The target was a RanBP1 domain containing protein from Parabasalia.

Target sequence: MSISSESNEPLPEEFPPIAEVPNADTDEEELFANKAILFIFNREKNEWIDRGTGELKILKNPDTGYVRIIMRQNQTYVVRANHQIPYLGSLHVLDETNREFSWTAYDFTDTKEPENREMFAVRFSLPDIATAFKTAFEAGQAANKELMDN

Starting minibinder sequence: SRREREYEVTKFILESFLEDAKGNPEFEKAVKEALEKLEKAHETGSPVDYSKLVSKLEGEMVKKALGQ

The two are predicted to dock like this:
């Protein structure tokens, strides 16, 4: 990491190594899956940037128990999000229709050593789908918190 | 220990937010207050929930993002 500060050691050990992005035949347990629109916030422009539309999944690794979010763009299957569900922080409701949430995370889509904690938002088509996402996210968050003992 | 690891990760996150806060005095102040709270809790062994420190700052980021 070229921008690490001595005063900011240690490294974020609670972030699992970047997992290989699985193709359609994953052995991870699927806790949630649905189409979603993903956004990432640009703080300099103070605006949400469309990150892609596609299948967002919450997956549990059967070997380690860690829970992550992965999102692949429709048609191209390019990964647009890949990170452990953070055990620090929470989901924030963005709108009164309860279809949109925001969270922050260190994302591993384009790097194995993220330097910035990104702010993501997701939009689902229906509130019931969004409720299922929230339930799975918070369960994954709790599960990941318990695993950090090591 | 788990508590020591939480402190280290929380501090790393809050310091990352401090870098993002340059140019935003209200958010910078909020991050500094969270860091002070974290350090005091660490020194005294207080059972402050570190996740809530992060969540509060995330909430401030959301409010700004929504123009509130």
């Amino acid at each position: 990491m070229s921008i690490s500060s001595e005063s900011n050691e240690p490294l974020p050990e609670e972030f699992p190594p970047i997992a290989e992005v699985p193709n359609a035949d994953t052995d991870e347990e699927e806790l949630f899956a649905n189409k979603a629109i993903l956004f990432i916030f640009n703080r300099e422009k103070n605006e949400w940037i469309d990150r892609g539309t596609g299948e967002l999944k919450i997956l549990k690794n059967p070997d380690t128990g860690y829970v992550r979010i992965i999102m692949r763009q429709n048609q191209t299957y390019v990964v647009r999000a890949n990170h452990q569900i953070p055990y620090l922080g929470s989901l924030h409701v963005l709108d009164e229709t309860n279809r949109e949430f925001s969270w922050t995370a260190y994302d591993f889509t384009d790097t194995k050593e993220p330097e910035n904690r990104e702010m993501f938002a997701v939009r689902f088509s229906l509130p019931d789908i969004a409720t299922a996402f929230k339930t799975a996210f918070e369960a994954g968050q709790a599960a990941n918190k318990e695993l950090m003992d090591n | 220990s788990r508590r020591e690891r939480e402190y280290e990760v929380t501090k790393f996150i809050l310091e990352s937010f401090l870098e993002d806060a340059k140019g935003n005095p209200e958010f910078e102040k909020a991050v500094k207050e969270a860091l002070e709270k974290l350090e005091k809790a660490h020194e005294t062994g207080s059972p402050v929930d570190y996740s809530k420190l992060v969540s509060k700052l995330e909430g401030e980021m959301v409010k700004k993002a929504l123009g509130q």

Every structure and every effect on binding described here was computed, not measured.

Step 1 was E6L+K52A. Glu6, in the binder's first helix, had formed a salt bridge with target Lys145, while Lys52, in the third helix, had no stable partner on the target. The pair came out ahead in the prediction and was kept. Leu6 only grazed target Tyr87 and Asp149, and binder Phe17 lost its contact with target Arg117. The salt bridge seemed dispensable, but these contacts did not explain the gain.

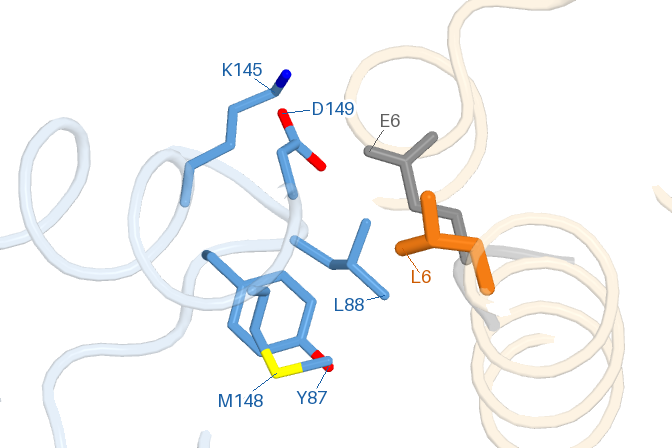
E6L near target Tyr87, Lys145 and Asp149, with the old side chain gray, the new one orange and target residues blue. Here and below, any dashes link polar atoms that lie close in one sampled model; only those that persist from model to model count as bonds in the text.

Step 2 tried D20N+E58L+M61V. Asp20 had paired with target Arg43, and Met61 had rested on target Met119. Glu58, in the third helix, had lain against target Gly89 and hydrogen-bonded to His92, Thr104 and the backbone of Ser90 and Thr104. The variant was predicted to be very harmful and was dropped. It could not be placed reliably on the target. Leucine cannot make glutamate's side-chain hydrogen bonds, a plausible cause, though the other substitutions may have contributed.

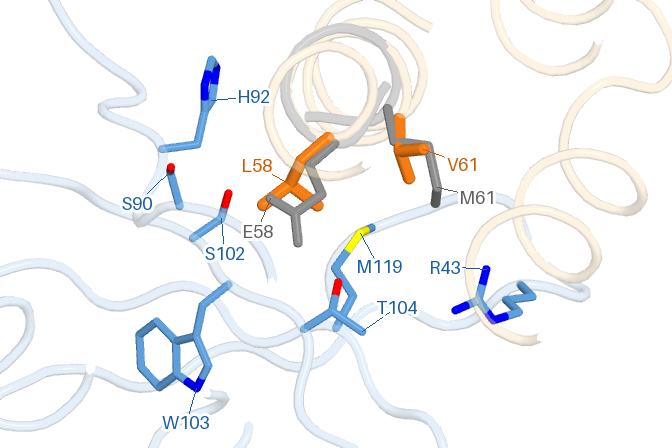
E58L and M61V with target Ser90, His92, Thr104 and Met119.

Step 3, F12A, removed a first-helix ring that had leaned on target Tyr106. This was expected to enhance affinity, and it joined the best design so far. Ala12 made a backbone hydrogen bond with Tyr106, binder Ser16 bonded to the backbone of target Arg117, and binder Phe17 settled against target Thr104 and Arg117. The smaller side chain probably let the helix seat better.

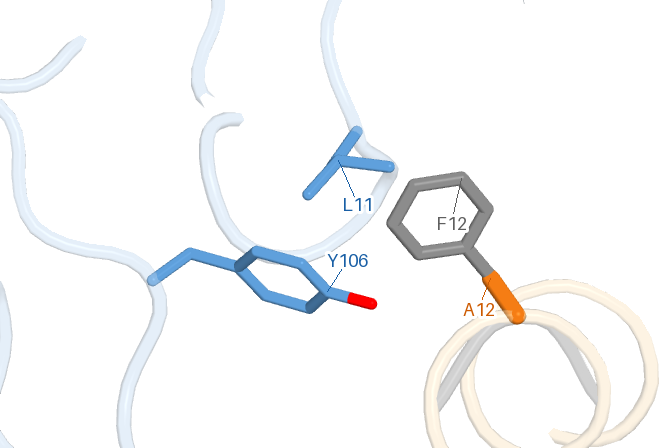
F12A beside target Leu11 and Tyr106, with the old binder laid onto the new pose.

In step 4, E19I replaced a first-helix glutamate that had no lasting contact with the target. The prediction was essentially unchanged, and Glu19 stayed. Isoleucine found no partner either, so its hydrophobic surface presumably had nothing to offer here.

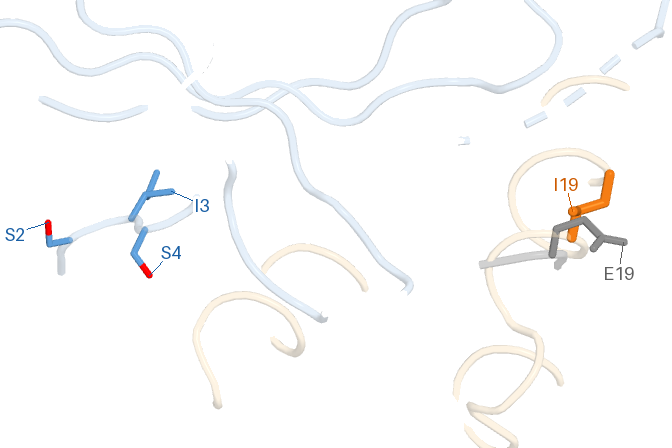
E19I with target Ser2, Ile3 and Ser4.

Step 5 made E26A in the second helix, where Glu26 had not engaged the target. It was predicted to be harmless but no help, and was not adopted. Ala26 also remained clear of the target, consistent with a position outside the interface.

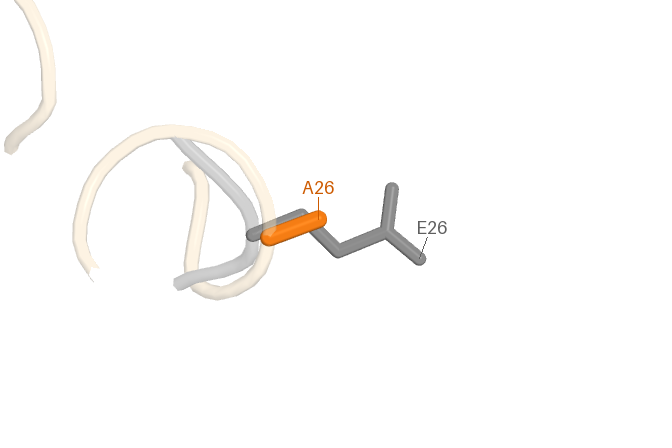
E26A, with no target residue near enough to draw.

Step 6, Y50A, shortened a third-helix residue that had only brushed target Leu88. The variant came out about level and was set aside. Ala50 kept that light touch, while binder Leu6 took over from Val9 in contacting Leu88. The tyrosine ring apparently contributed little.

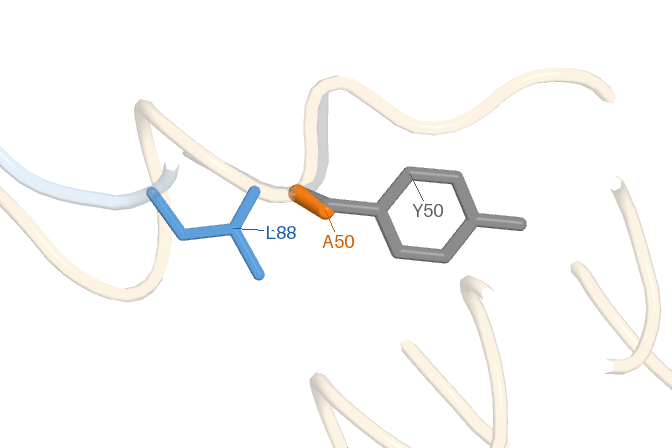
Y50A next to target Leu88.

Step 7 combined A12R+Y50V+V62W. Ala12 had its backbone bond with target Tyr106, Tyr50 had skimmed target Leu88, and Val62 had nestled against target His92 and Leu94. The combination fell far behind in the prediction and was discarded. No dependable bound arrangement emerged. Crowding by arginine or tryptophan where small residues had fitted was a reasonable guess, but neither was tested alone.

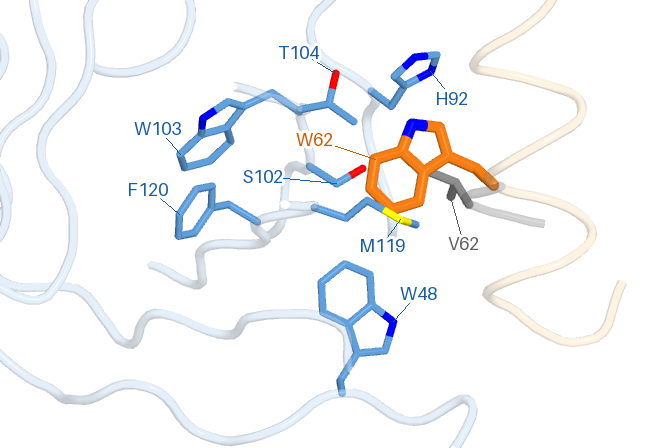
V62W among target Trp48, His92, Trp103 and Met119.

Step 8 was E19S+M61Q. Glu19 had lacked a steady partner, and Met61 had lain against target Met119. The substitutions were expected to reduce affinity and were not kept. Gln61 still met Met119, and Ser19 just reached target Asn116. Binder Ser16 gained a hydrogen bond to Asn116 and Glu58 a salt bridge to target Arg117, but binder Phe17 lost Arg117. A polar amide may have suited the greasy Met119 less well than methionine did.

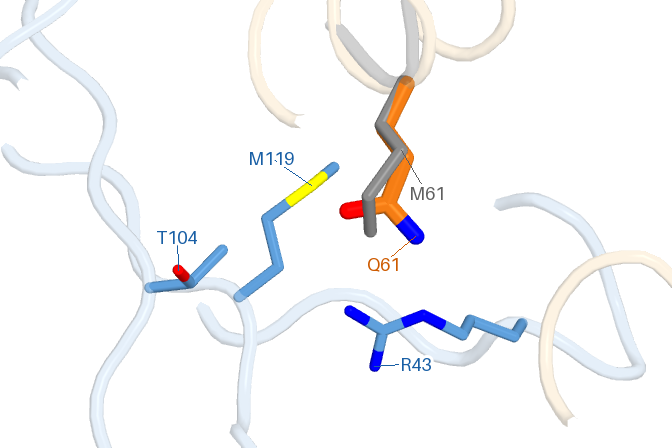
M61Q with target Arg43, Thr104 and Met119.

Step 9 introduced V9E+E26A+G59A. Val9, in the first helix, had touched target Pro12, Glu13 and Leu88. Glu26 had been away from the interface, and Gly59 had grazed target His92. Predicted to be helpful, all three were carried forward. Glu9 hydrogen-bonded to target Tyr87, and binder Ser55 gained a bond to the backbone of target Ser90. Neither alanine added a contact, which pointed to Glu9 as the likeliest contributor.

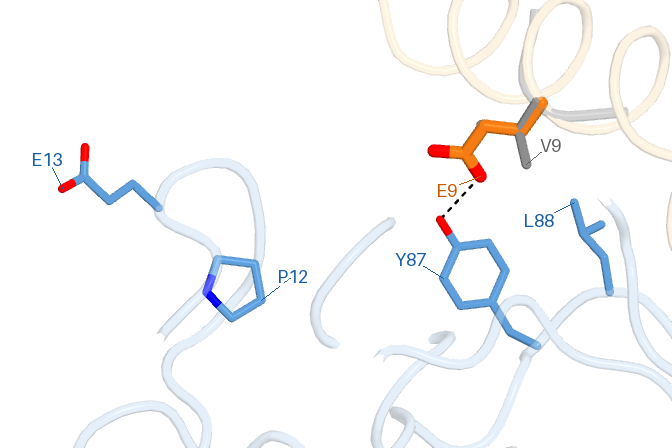
V9E with target Pro12, Glu13, Tyr87 and Leu88.

Step 10, E9V, put valine back in place of the glutamate bonded to target Tyr87. It came out behind in the prediction, so Glu9 remained. Val9 returned to target Leu88, and binder Leu6 lost contact with target Met148. This single reversal supported a benefit from Glu9 itself, probably because a carboxylate can accept a hydrogen bond from tyrosine and valine's side chain cannot.

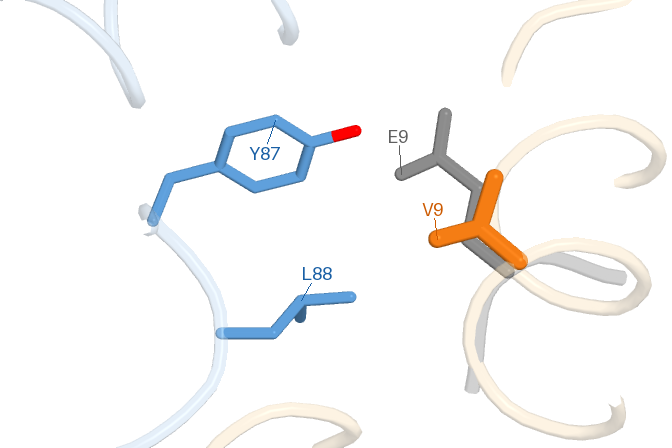
E9V beside target Tyr87 and Leu88.

Step 11 tested E9V+E43K+M61Y. Glu9 had bonded to target Tyr87, second-helix Glu43 had no regular contact, and Met61 had touched target Met119. Reduced affinity was expected, and the set was dropped. Tyr61 reached target Phe41 as well as Met119, Lys43 stayed unengaged, and binder Glu58 and Lys64 gained polar links to target Arg117 and Asn46, respectively. However, the Tyr87 bond disappeared, and binder Ser16 and Phe17 lost their hold on Arg117. E9V alone might have accounted for the decline, leaving the effect of Tyr61 uncertain.

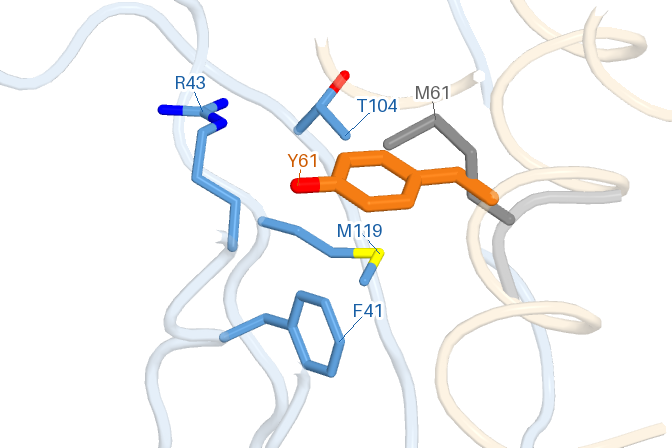
M61Y with target Phe41 and Met119.

Step 12 was R2L+A12V+E58F. Arg2 had formed a salt bridge with target Asp149, Ala12 by now only brushed target Tyr106, and Glu58 had held its bonds to target Ser90, His92 and Thr104. The prediction put this variant far behind the best design so far, which stood. Leu2 lay against target Met148 and Asp149, and Val12 still hardly met Tyr106. Phe58 spread over target His92, Ser102, Trp103, Thr104 and Met119, but this broad contact probably could not replace the lost hydrogen bonds.

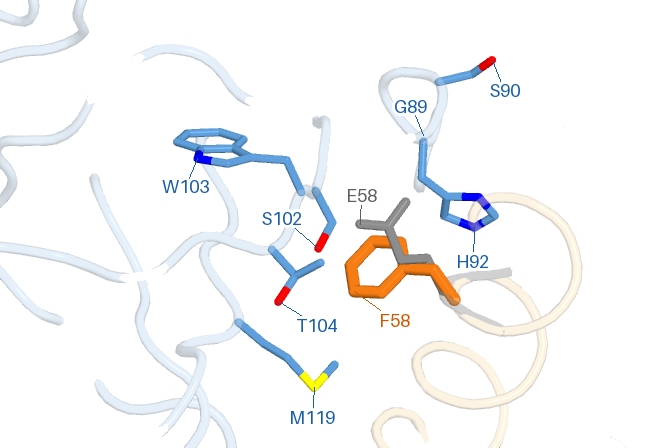
E58F among target Ser90, His92, Trp103 and Thr104.

Step 13 altered the first helix with L6V+A12Y+I13D. Leu6 had contacted target Tyr87 and Met148, Ala12 had skimmed target Tyr106, and Ile13 had sat among target Leu88, Tyr106 and Arg117. The set was predicted to be harmful and was rejected. Tyr12 leaned on Tyr106, and Asp13 formed a hydrogen bond with Tyr106 and a salt bridge with Arg117. Val6, though, scarcely reached Tyr87, and binder Ser16 and Ser55 lost their bonds to the target backbone. The new polar links seemingly did not repay these losses and the thinner hydrophobic contact.

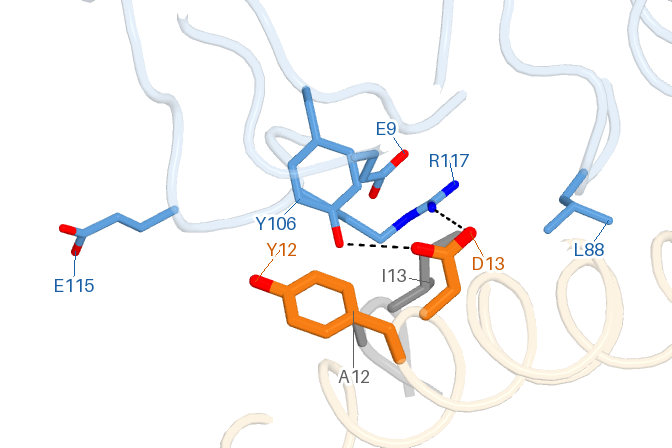
I13D and A12Y with target Leu88, Tyr106 and Arg117.

In step 14, E9Q+S16A+E58H changed three hydrogen-bonding residues. Glu9 had bonded to target Tyr87, Ser16 to the backbone of target Arg117, and Glu58 to target Ser90, His92 and Thor104. The variant was expected to reduce affinity sharply and went no further. Gln9 preserved the Tyr87 bond, while Ala16 merely rested on Arg117. His58 bonded to target Ser102 and Thor104 without reproducing glutamate's backbone bonds, and binder Ile13 and Phe17 lost contacts. Polarity alone appeared insufficient at position 58, although losing the Ser16 hydroxyl may also have mattered.

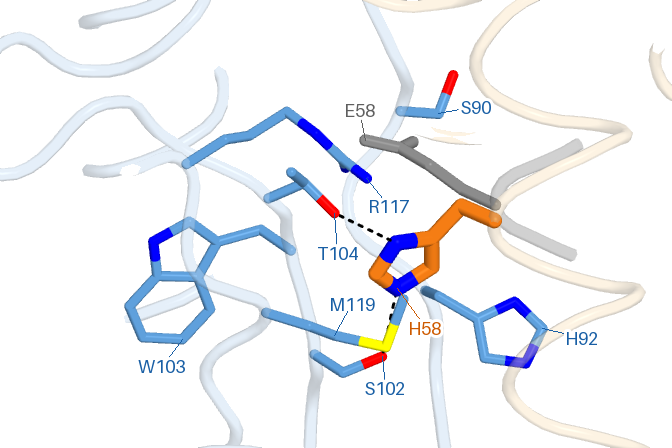
E58H with target Ser90, His92, Ser102 and Thr104.

Step 15 placed S51I+E58K+M61L in the third helix. Ser51 had touched target Leu88 and bonded to the backbone of Gly89, Glu58 had its network around target Thr104, and Met61 had met target Met119. Together they were predicted to be very harmful, and none was retained. The model gave no trustworthy placement. Isoleucine lacks serine's hydroxyl, and lysine donates hydrogen bonds where glutamate accepts them, so both links to the target loop may have failed.

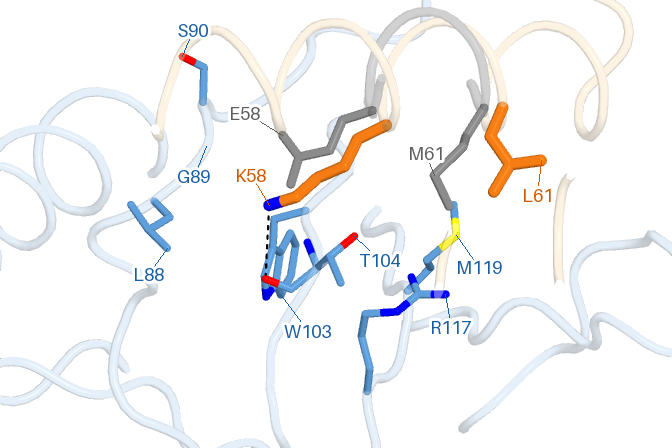
E58K and M61L near target Gly89, Ser90, Thr104 and Met119.

Step 16 tried R2L+E9K+E58L. Arg2 had paired with target Asp149, Glu9 with target Tyr87, and Glu58 with target Ser90, His92 and Thor104. This variant came out far behind in the prediction and was abandoned. Without a reliable complex its contacts could not be read, but removing polar attachments from both helices was a likely cause.

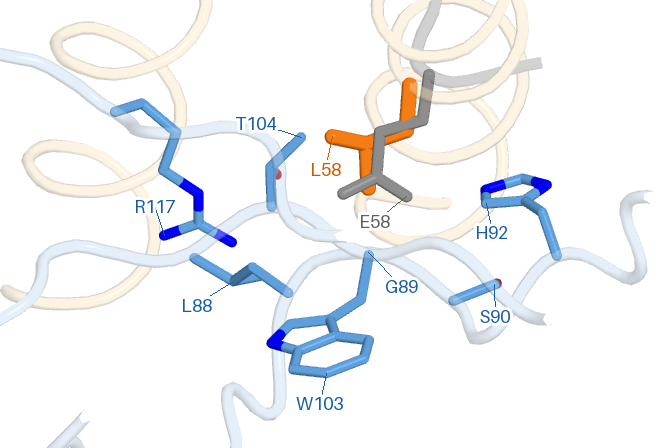
E58L near target Ser90, His92 and Thor104, with the variant laid onto the earlier design's pose.

Step 17 was R2Y+D20A+E58R. Arg2 and Asp20 had formed salt bridges with target Asp149 and Arg43, respectively, and Glu58 had bridged the target's Ser90 loop and Thr104 strand. A large reduction in affinity was expected, so the set was not kept. Its position on the target was again uncertain. Neither salt bridge could survive, and a long, positive arginine probably fitted poorly where a carboxylate had been.

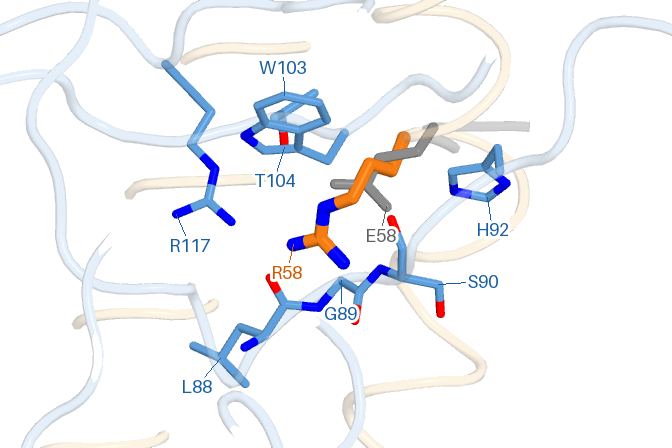
E58R near target His92, Thr104 and Arg117, with the variant overlaid on the earlier design's pose.

The best design overall was that of step 9, carrying E6L+V9E+F12A+E26A+K52A+G59A. It came out far ahead of the start in the prediction, with a confidently modelled interface.

Final sequence: SRRERLYEETKAILESFLEDAKGNPAFEKAVKEALEKLEKAHETGSPVDYSALVSKLEAEMVKKALGQ

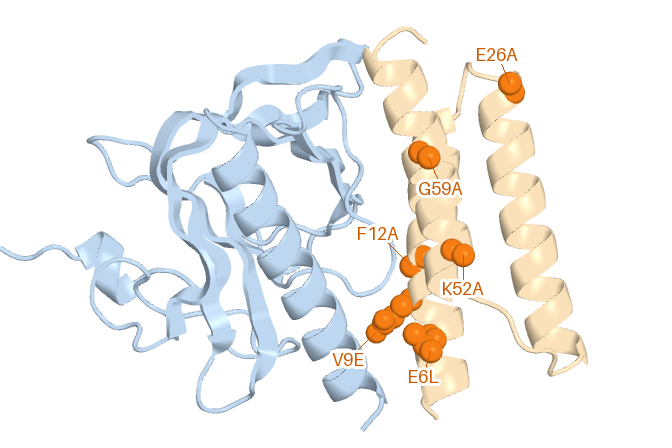
The whole final complex, with the target pale blue, the binder pale orange and side chains that differ from the start as orange spheres.

The predictions favored a binder that engaged this target through its first and third helices. In the third, they favored glutamate at position 58, bonded to target Ser90, His92 and Thor104. Every variant that replaced it fell far behind, although each carried other substitutions too. Binder Ser51 and Ser55 added bonds to the backbone of the same target loop. Further along, binder Met61, Val62, Ala65 and Leu66 supplied nonpolar contact with target Met119, His92, Leu94, Phe41 and Trp48.

In the first helix, the predictions favored glutamate at 9 for target Tyr87 and a small alanine at 12 beside target Tyr106, the two preferences supported by single substitutions. The preferred design also had hydrophobic residues at 6, 13 and 17, a serine at 16 for the backbone of target Arg117, and salt bridges from Arg2 and Asp20. Binder positions 19, 26 and 50 tolerated the single substitutions tried. On the less certain evidence of combined substitutions, the predictions argued against replacing Glu58 or Met61, adding bulk at 12 or 62, and trading the hydrophobic side chain at 13 for a charged one.